# Mutating a nanobody against an Spx/MgsR family regulator

The starting design was a 113-residue nanobody modelled against a largely helical patch of the Spx/MgsR family RNA polymerase-binding regulatory protein from a Parachlamydiaceae bacterium.

Target sequence: MILYVYSKCSTCQKALSFLEEKKFAFIRKEITQTPPSIADLKSMLKFMNGNMKKLFNSSGQLYREMNLSEELKTMPEDDALTLLSQHGMLVKRPFLLADHFGLTGFNEINWAQKLQQQ

Starting nanobody: EVQLVESGGGVVQPGGSLRLSCVASRIILEETFNAWYRQTPGNQRDWLATIFTSGYIMYADSVKGRFTVSRDNAKNTVYLQMNSLRPEDTALYYCRDLVNGYWGQGTLVTVSS

Structure prediction before any mutation:
Amino acid sequence: MILYVYSKCSTCQKALSFLEEKKFAFIRKEITQTPPSIADLKSMLKFMNGNMKKLFNSSGQLYREMNLSEELKTMPEDDALTLLSQHGMLVKRPFLLADHFGLTGFNEINWAQKLQQQ
Amino acid sequence: EVQLVESGGGVVQPGGSLRLSCVASRIILEETFNAWYRQTPGNQRDWLATIFTSGYIMYADSVKGRFTVSRDNAKNTVYLQMNSLRPEDTALYYCRDLVNGYWGQGTLVTVSS
């Protein structure tokens, strides 16, 4: 599994602690230095049932500045994916990608259920 | 080497119009995201608009309806048409390649009577 995090994000620290306590193996990447690739983002979009908004950090300054709550309704998919791949702070975090599932944002119950079923 | 060169800045009266150009060399603007920013002294650069490879265009709320972006692929040029200019539009205007991170040197726009 690959976990993309922003190290100064408290929610990301909760996800890190959860995975380490439960002894799950994962590769950690800093989302601002190594954002998910377009291929990784396409995989996550599939796991999110095509809901592009679930890939975006709606709390971010750039998200508000570019009015993405409205613009994502009409933005071409490839443009949205490229935007995420070039601006790691726009990516919803923590971002956990595995072979057969993905998770964005930390929810302890949802993460426990999903990881236990694997 | 990649270069982005802005031009068309100048002095204009309130209510006037101005057209900025951004000409690129060593990159193809149709293959990247091109954005316009502006900066006033002592402040961070403010995002104004982005044109995507598909031709999709986004505008900041502060300029929507007054500014228009266009691209001429044959000239490898992106334009910023600025209408109904106000004194608060006075700034150094920058062109940027968002995908590769390149900036132009900027062109000064002054709106004053």

Numbering is sequential along each chain and follows no antibody scheme. All structures and outcomes here were computed predictions, with nothing measured at the bench.

In the nanobody's CDR2, Phe52 lay against target Met75 and Asp79, and Ser54 hydrogen-bonded to Asp79. Binder Tyr56 covered target Thr74, Met75 and Pro76 and hydrogen-bonded to Glu71 and Thr74, while binder Met58 met target Met66, Leu68 and Glu71.

Phe33 of CDR1 rested on target Asp79, Thr82 and Leu83, and Val99 of CDR3 on target Gln86. From the framework, Trp47 touched target Glu65 and Met66, and Lys64 formed a salt bridge with target Glu71.

Each candidate carried mutations in the nanobody and was compared with the parent sequence, the best design up to that point.

## T32A, T53P and M58R

Binder Thr32 had no steady target contact, Thr53 grazed target Asp79 and Thr82, and binder Met58 lay across target Met66, Leu68 and Glu71. The candidate ranked far higher and became the parent sequence.

Arg58 formed a salt bridge with target Glu71, while Ala32 stayed out of contact and Pro53 kept the same light touch. The pose shifted, adding backbone hydrogen bonds from binder Glu31 to target Gln86 and from binder Ser54 to target Asp79. Binder Trp47 lost its packing, and Tyr56 its hydrogen bond to target Glu71. Charge pairing and a stiffer loop may both have helped, but no mutation was tested alone.

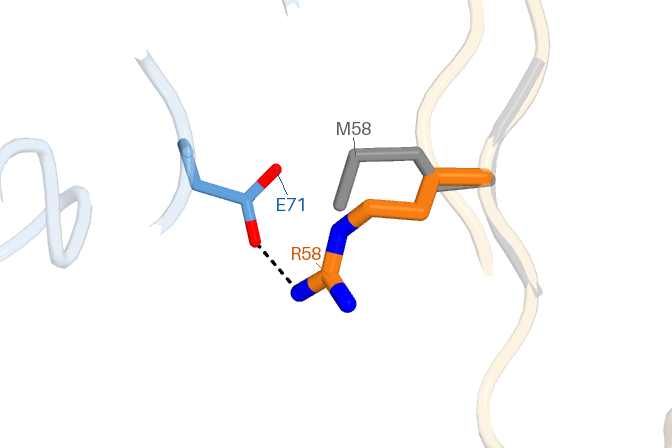
M58R beside target Glu71, with the old binder overlaid on the new pose, the old side chain gray, the new one orange and the target blue. Each close-up shows one of several predicted models, with close polar atoms joined by dashes; the text follows the consensus of the predictions, so the two can differ.

## F52N

Binder Phe52 set its ring against target Met75 and Asp79. Asparagine was predicted to destabilize the complex greatly, and no reliable pose emerged. A small polar amide probably could not replace the ring's broad contact with methionine.

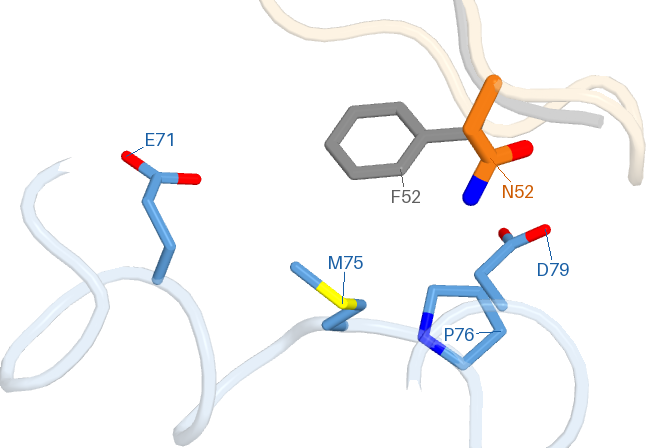
F52N overlaid on the parent pose, near target Met75 and Asp79.

## F52Y, S54K and L98Q

Besides Phe52, this candidate changed Ser54, hydrogen-bonded to target Asp79, and CDR3's Leu98, which in the parent sequence touched target Met66. It ranked far lower and could not be placed with confidence. Lysine might have paired with the aspartate, but any such benefit did not rescue the combination.

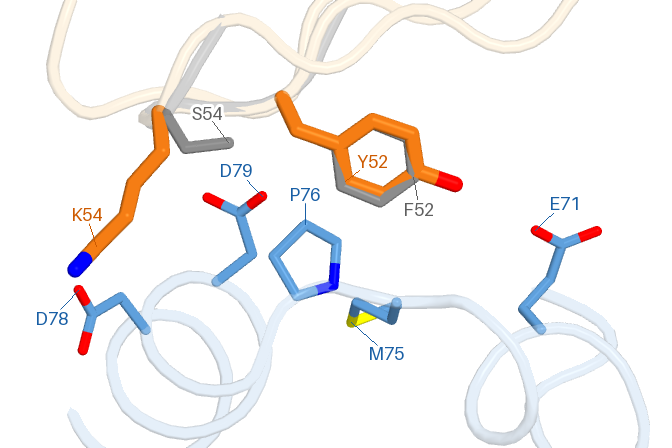
F52Y and S54K on the parent pose, near target Met75, Asp78 and Asp79.

## S54H

Binder Ser54 held target Asp79 through both its backbone and its hydroxyl. With histidine, the candidate ranked far lower and its pose was uncertain. The bulky ring may have been unable to reproduce that close hydrogen-bond geometry.

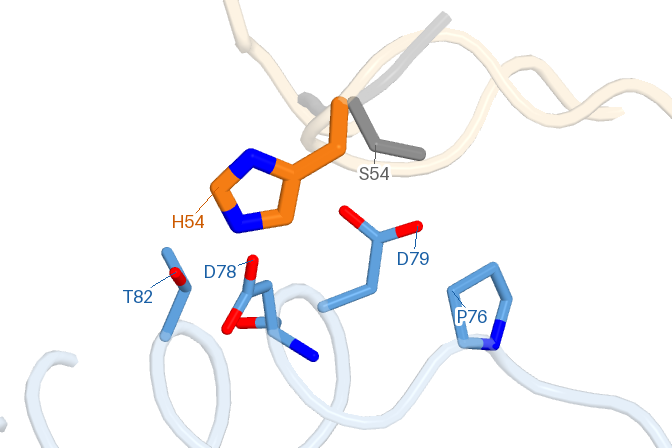
S54H on the parent pose, beside target Asp78 and Asp79.

## S54A

Alanine removed only the hydroxyl that binder Ser54 offered to target Asp79. This was predicted to destabilize the complex severely, leaving no dependable pose. Since alanine added no bulk, the hydroxyl itself probably mattered.

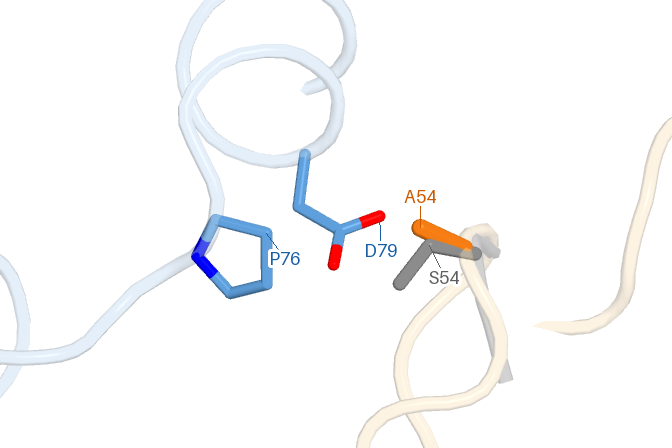
S54A on the parent pose, with target Pro76 and Asp79.

## E31L

Glu31 in CDR1 reached target Gln86 through a backbone hydrogen bond. The leucine candidate ranked far lower and had no convincing placement. Leucine has the same backbone groups, so the contact did not explain the loss, though a purely hydrophobic side chain may have suited this loop poorly.

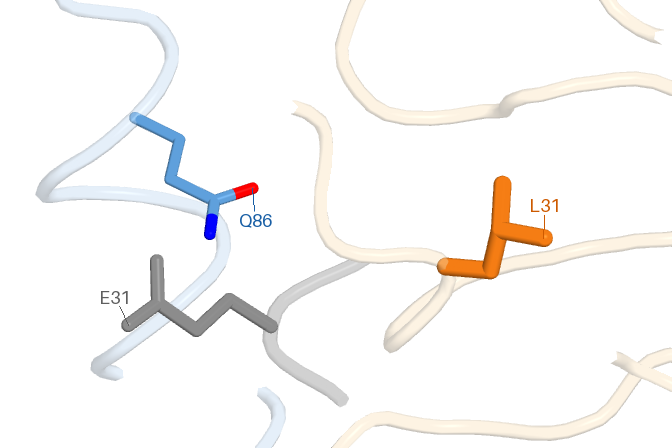
E31L on the parent pose, next to target Gln86.

## F33I, F52V and P53D

Binder Phe33 rested on target Asp79 and Leu83, Phe52 on target Met75 and Asp79, and Pro53 brushed target Asp79 and Thr82. Replacing all three ranked far lower, with no trustworthy pose. Losing both rings and putting a negative charge near Asp79 could each have contributed.

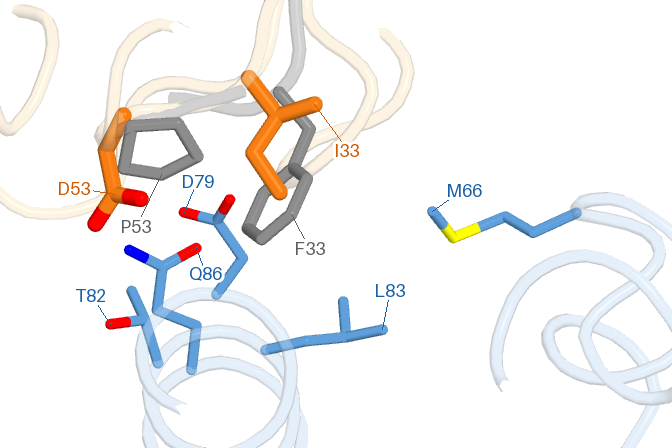
F33I and P53D on the parent pose, facing target Asp79, Thr82 and Leu83.

## F33Y and S54P

Binder Phe33 and Ser54 both contacted target Asp79, with the ring also reaching Leu83. The pair was predicted to destabilize the complex greatly, and the pose was unresolved. Proline lacks both a hydroxyl and a backbone NH, a likely handicap beside a carboxylate, although tyrosine's share remained unknown.

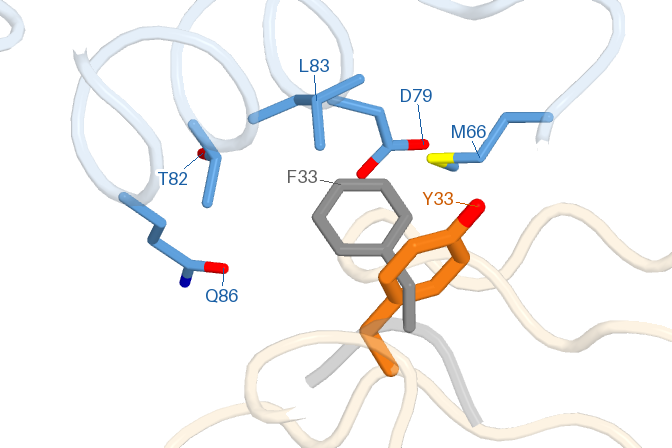
F33Y on the parent pose, near target Asp79 and Leu83.

## E31I, F33L and L98W

Binder Glu31 bonded to target Gln86, Phe33 lay on target Asp79 and Leu83, and Leu98 met target Met66. This candidate ranked far below the parent sequence and found no clear pose. Shrinking one packing residue while enlarging another may have spoiled the fit, as might the hydrophobic residue at 31.

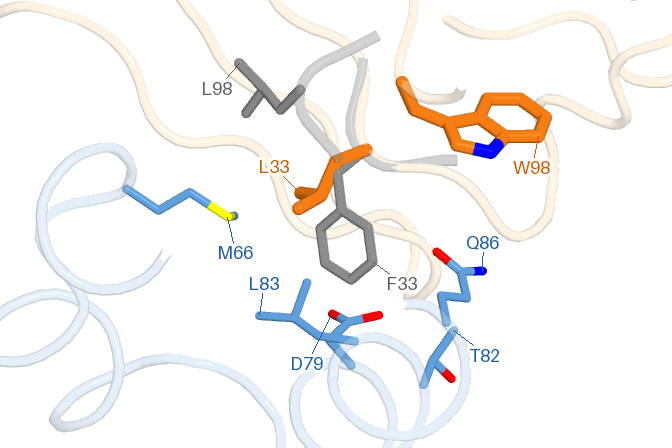
F33L and L98W on the parent pose, with target Met66, Asp79 and Leu83.

## F52V and Y56I

In CDR2, Phe52 covered target Met75 and Asp79, and Tyr56 leaned on target Pro76. The mutations ranked far lower, without a reliable pose. Short branched side chains probably could not span the surface that the flat rings had covered.

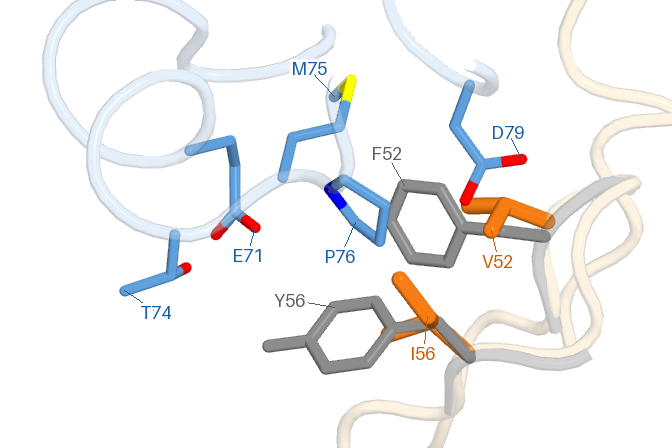
F52V and Y56I on the parent pose, over target Met75, Pro76 and Asp79.

## P53L

Binder Pro53 made only glancing contact with target Asp79 and Thr82. Leucine was predicted to destabilize the complex strongly, and placement became uncertain. So light a contact hardly explained this, suggesting that proline's restricted backbone helped to position its neighbours.

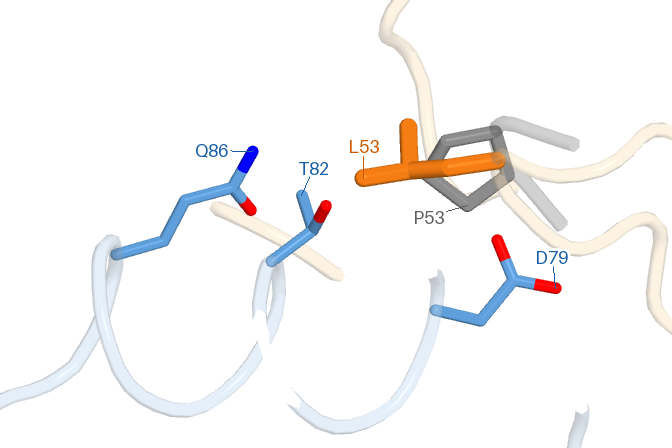
P53L on the parent pose, near target Asp79 and Thr82.

## P53L, S54T and I57T

Binder Pro53 skimmed the target, Ser54 bonded to target Asp79, and Ile57 had no lasting contact. The candidate ranked far lower and lacked a credible pose. Because P53L alone had done likewise, the result said little about either threonine.

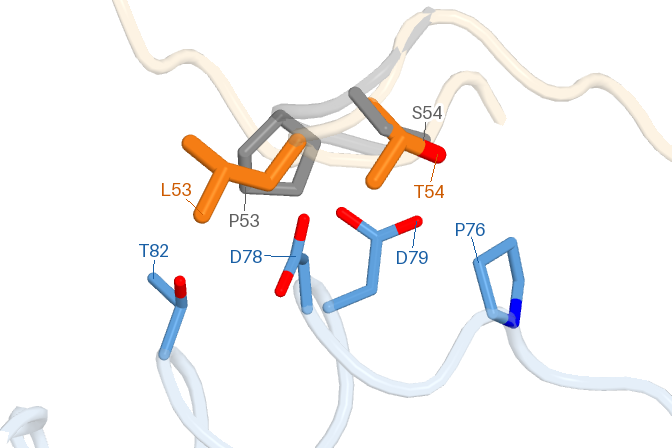
P53L and S54T on the parent pose, beside target Asp78, Asp79 and Thr82.

## P53K

Lysine put a positive charge where binder Pro53 had grazed target Asp79 and Thr82. It ranked far lower, and no pose could be trusted. Any attraction to the aspartate apparently failed to make up for losing proline.

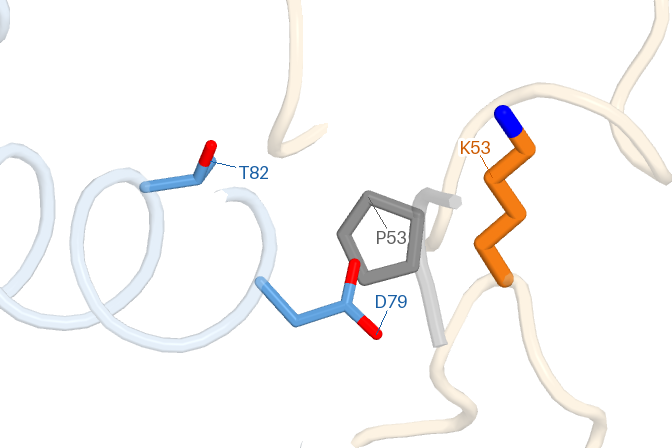
P53K with target Asp79 and Thr82.

## R58L

Binder Arg58 lay along target Glu71 and paired with its charge. The leucine candidate ranked lower, so the parent sequence stayed.

Leu58 touched target Glu71 and Met75 in a shifted pose. Binder Phe33, Trp47 and Tyr56 gained packing against target Gln86, Met66 and Met75, respectively. However, Phe33 left target Asp79, and the backbone hydrogen bonds of binder Glu31 and Ser54 disappeared. The salt bridge probably helped hold the orientation that allowed those bonds.

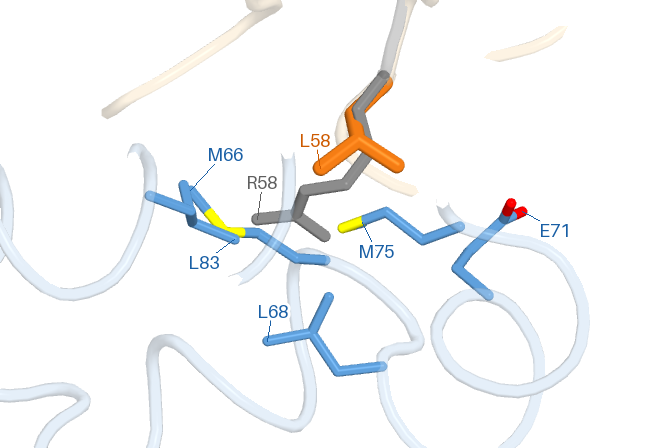
R58L near target Glu71 and Met75, with the old binder overlaid on the new pose.

## E31T

Binder Glu31 contacted target Gln86 through its backbone alone. Threonine was predicted to stabilize the complex, and this candidate became the parent sequence.

Thr31 kept the same hydrogen bond, so the contacts did not account for the gain. Removing a negative charge near an acidic patch while staying polar, as leucine had not, was one possible reason.

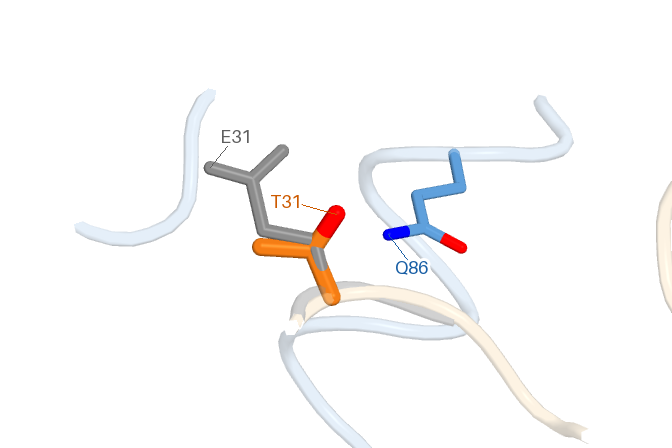
E31T next to target Gln86.

## L29V and S54T

Leu29 in CDR1 had no steady target contact, while binder Ser54 bonded to target Asp79 through backbone and side chain. The candidate ranked higher, and both mutations entered the parent sequence.

Thr54 preserved those bonds and also packed against Asp79, whereas binder Val29 remained out of contact. Keeping the hydroxyl while adding a methyl group plausibly improved the fit, although an indirect effect of Val29 could not be excluded. The earlier loss involving S54T had evidently depended on its context, most likely P53L.

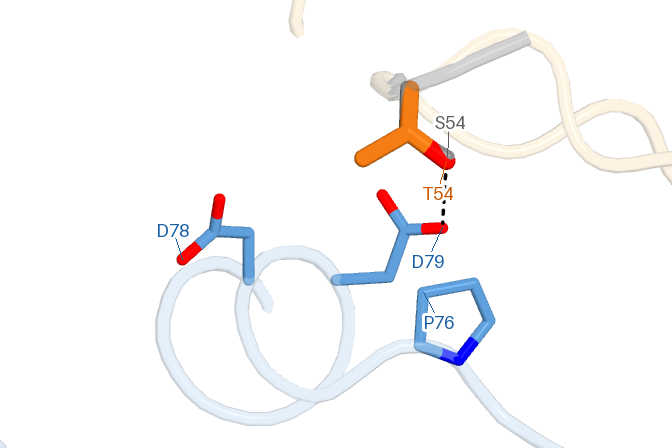
S54T with target Pro76, Asp78 and Asp79.

## F52M, Y56L and R96N

In this parent sequence, Phe52 lay on target Met75 and Asp79, and binder Tyr56 hydrogen-bonded to target Thr74 and rested on Pro76. CDR3's Arg96 formed a salt bridge with target Glu65. The mutations were predicted to destabilize the complex greatly, and no firm pose remained. Both rings and a charge pair went together, so their costs could not be separated.

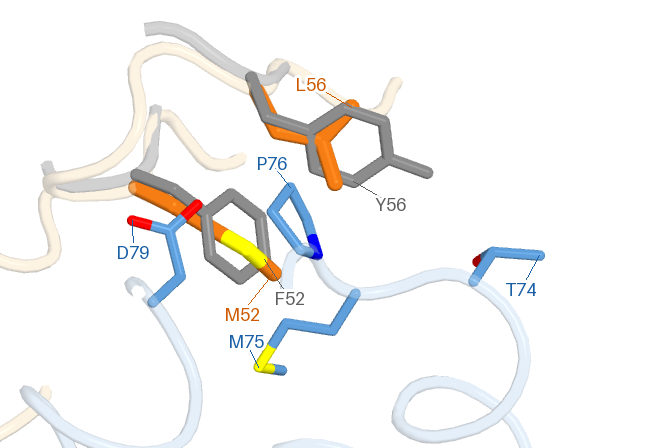
F52M and Y56L on the parent pose, over target Thr74, Met75, Pro76 and Asp79.

## P53N

Binder Pro53 still sat lightly against target Asp79 and Thr82. Asparagine ranked far lower and left the pose in doubt. Hydrophobic, charged and neutral polar replacements had now all fared poorly, consistent with a role for proline in shaping the loop.

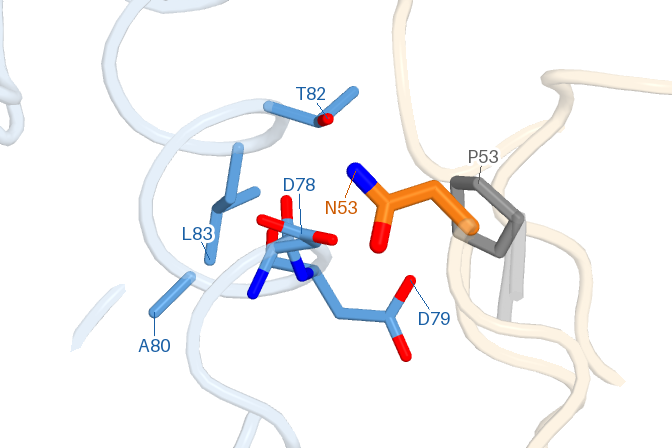
P53N on the parent pose, near target Asp79 and Thr82.

## T31E and F52Y

This candidate restored glutamate at binder Thr31, whose backbone bonded to target Gln86, and added a hydroxyl to binder Phe52, over target Met75 and Asp79. It ranked far lower and was not kept.

Tyr52 retained the packing and gained a hydrogen bond to target Glu71, and binder Phe33 reached target Met66, but binder Glu31 had no steady contact. Undoing E31T probably explained part of the loss, and tyrosine's own effect was not isolated. New contacts alone did not guarantee a higher rank.

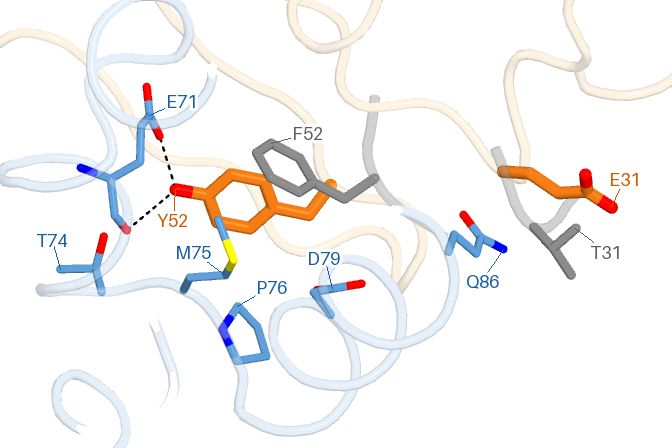
F52Y and T31E with target Glu71, Met75, Asp79 and Gln86.

## The resulting design and what the target favored

The best design carried L29V, E31T, T32A, T53P, S54T and M58R. It ranked far higher than the start, and its interface was predicted with confidence.

Final nanobody: EVQLVESGGGVVQPGGSLRLSCVASRIIVETAFNAWYRQTPGNQRDWLATIFPTGYIRYADSVKGRFTVSRDNAKNTVYLQMNSLRPEDTALYYCRDLVNGYWGQGTLVTVSS

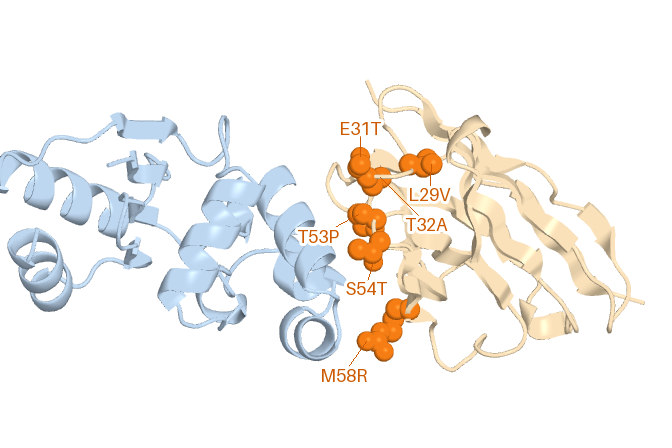
The whole final complex, with the target pale blue, the binder pale orange and side chains that differ from the start as orange spheres.

The predictions favored a CDR2 fitted closely around target Asp79: phenylalanine at binder position 52 reaching target Met75, proline at 53, and a small hydroxyl-bearing residue at 54, threonine in the best design. Arginine at 58, paired with target Glu71, was preferred to leucine. In CDR1, threonine was the best residue tried at 31, where the backbone met target Gln86.

The modelled interface also included binder Phe33 on target Asp79, Thr82 and Leu83, and binder Tyr56 on target Thr74 and Pro76. In CDR3, Arg96 paired with target Glu65, and Leu98 met target Met66. These residues were changed only in combinations, so the case for keeping each was weaker. Binder Val99, against target Gln86 and His87, was never varied.

The predictions argued against trading the aromatic rings for smaller side chains, replacing Pro53, removing the hydroxyl at 54, placing leucine at 31, or giving up the salt bridge at 58 for hydrophobic packing.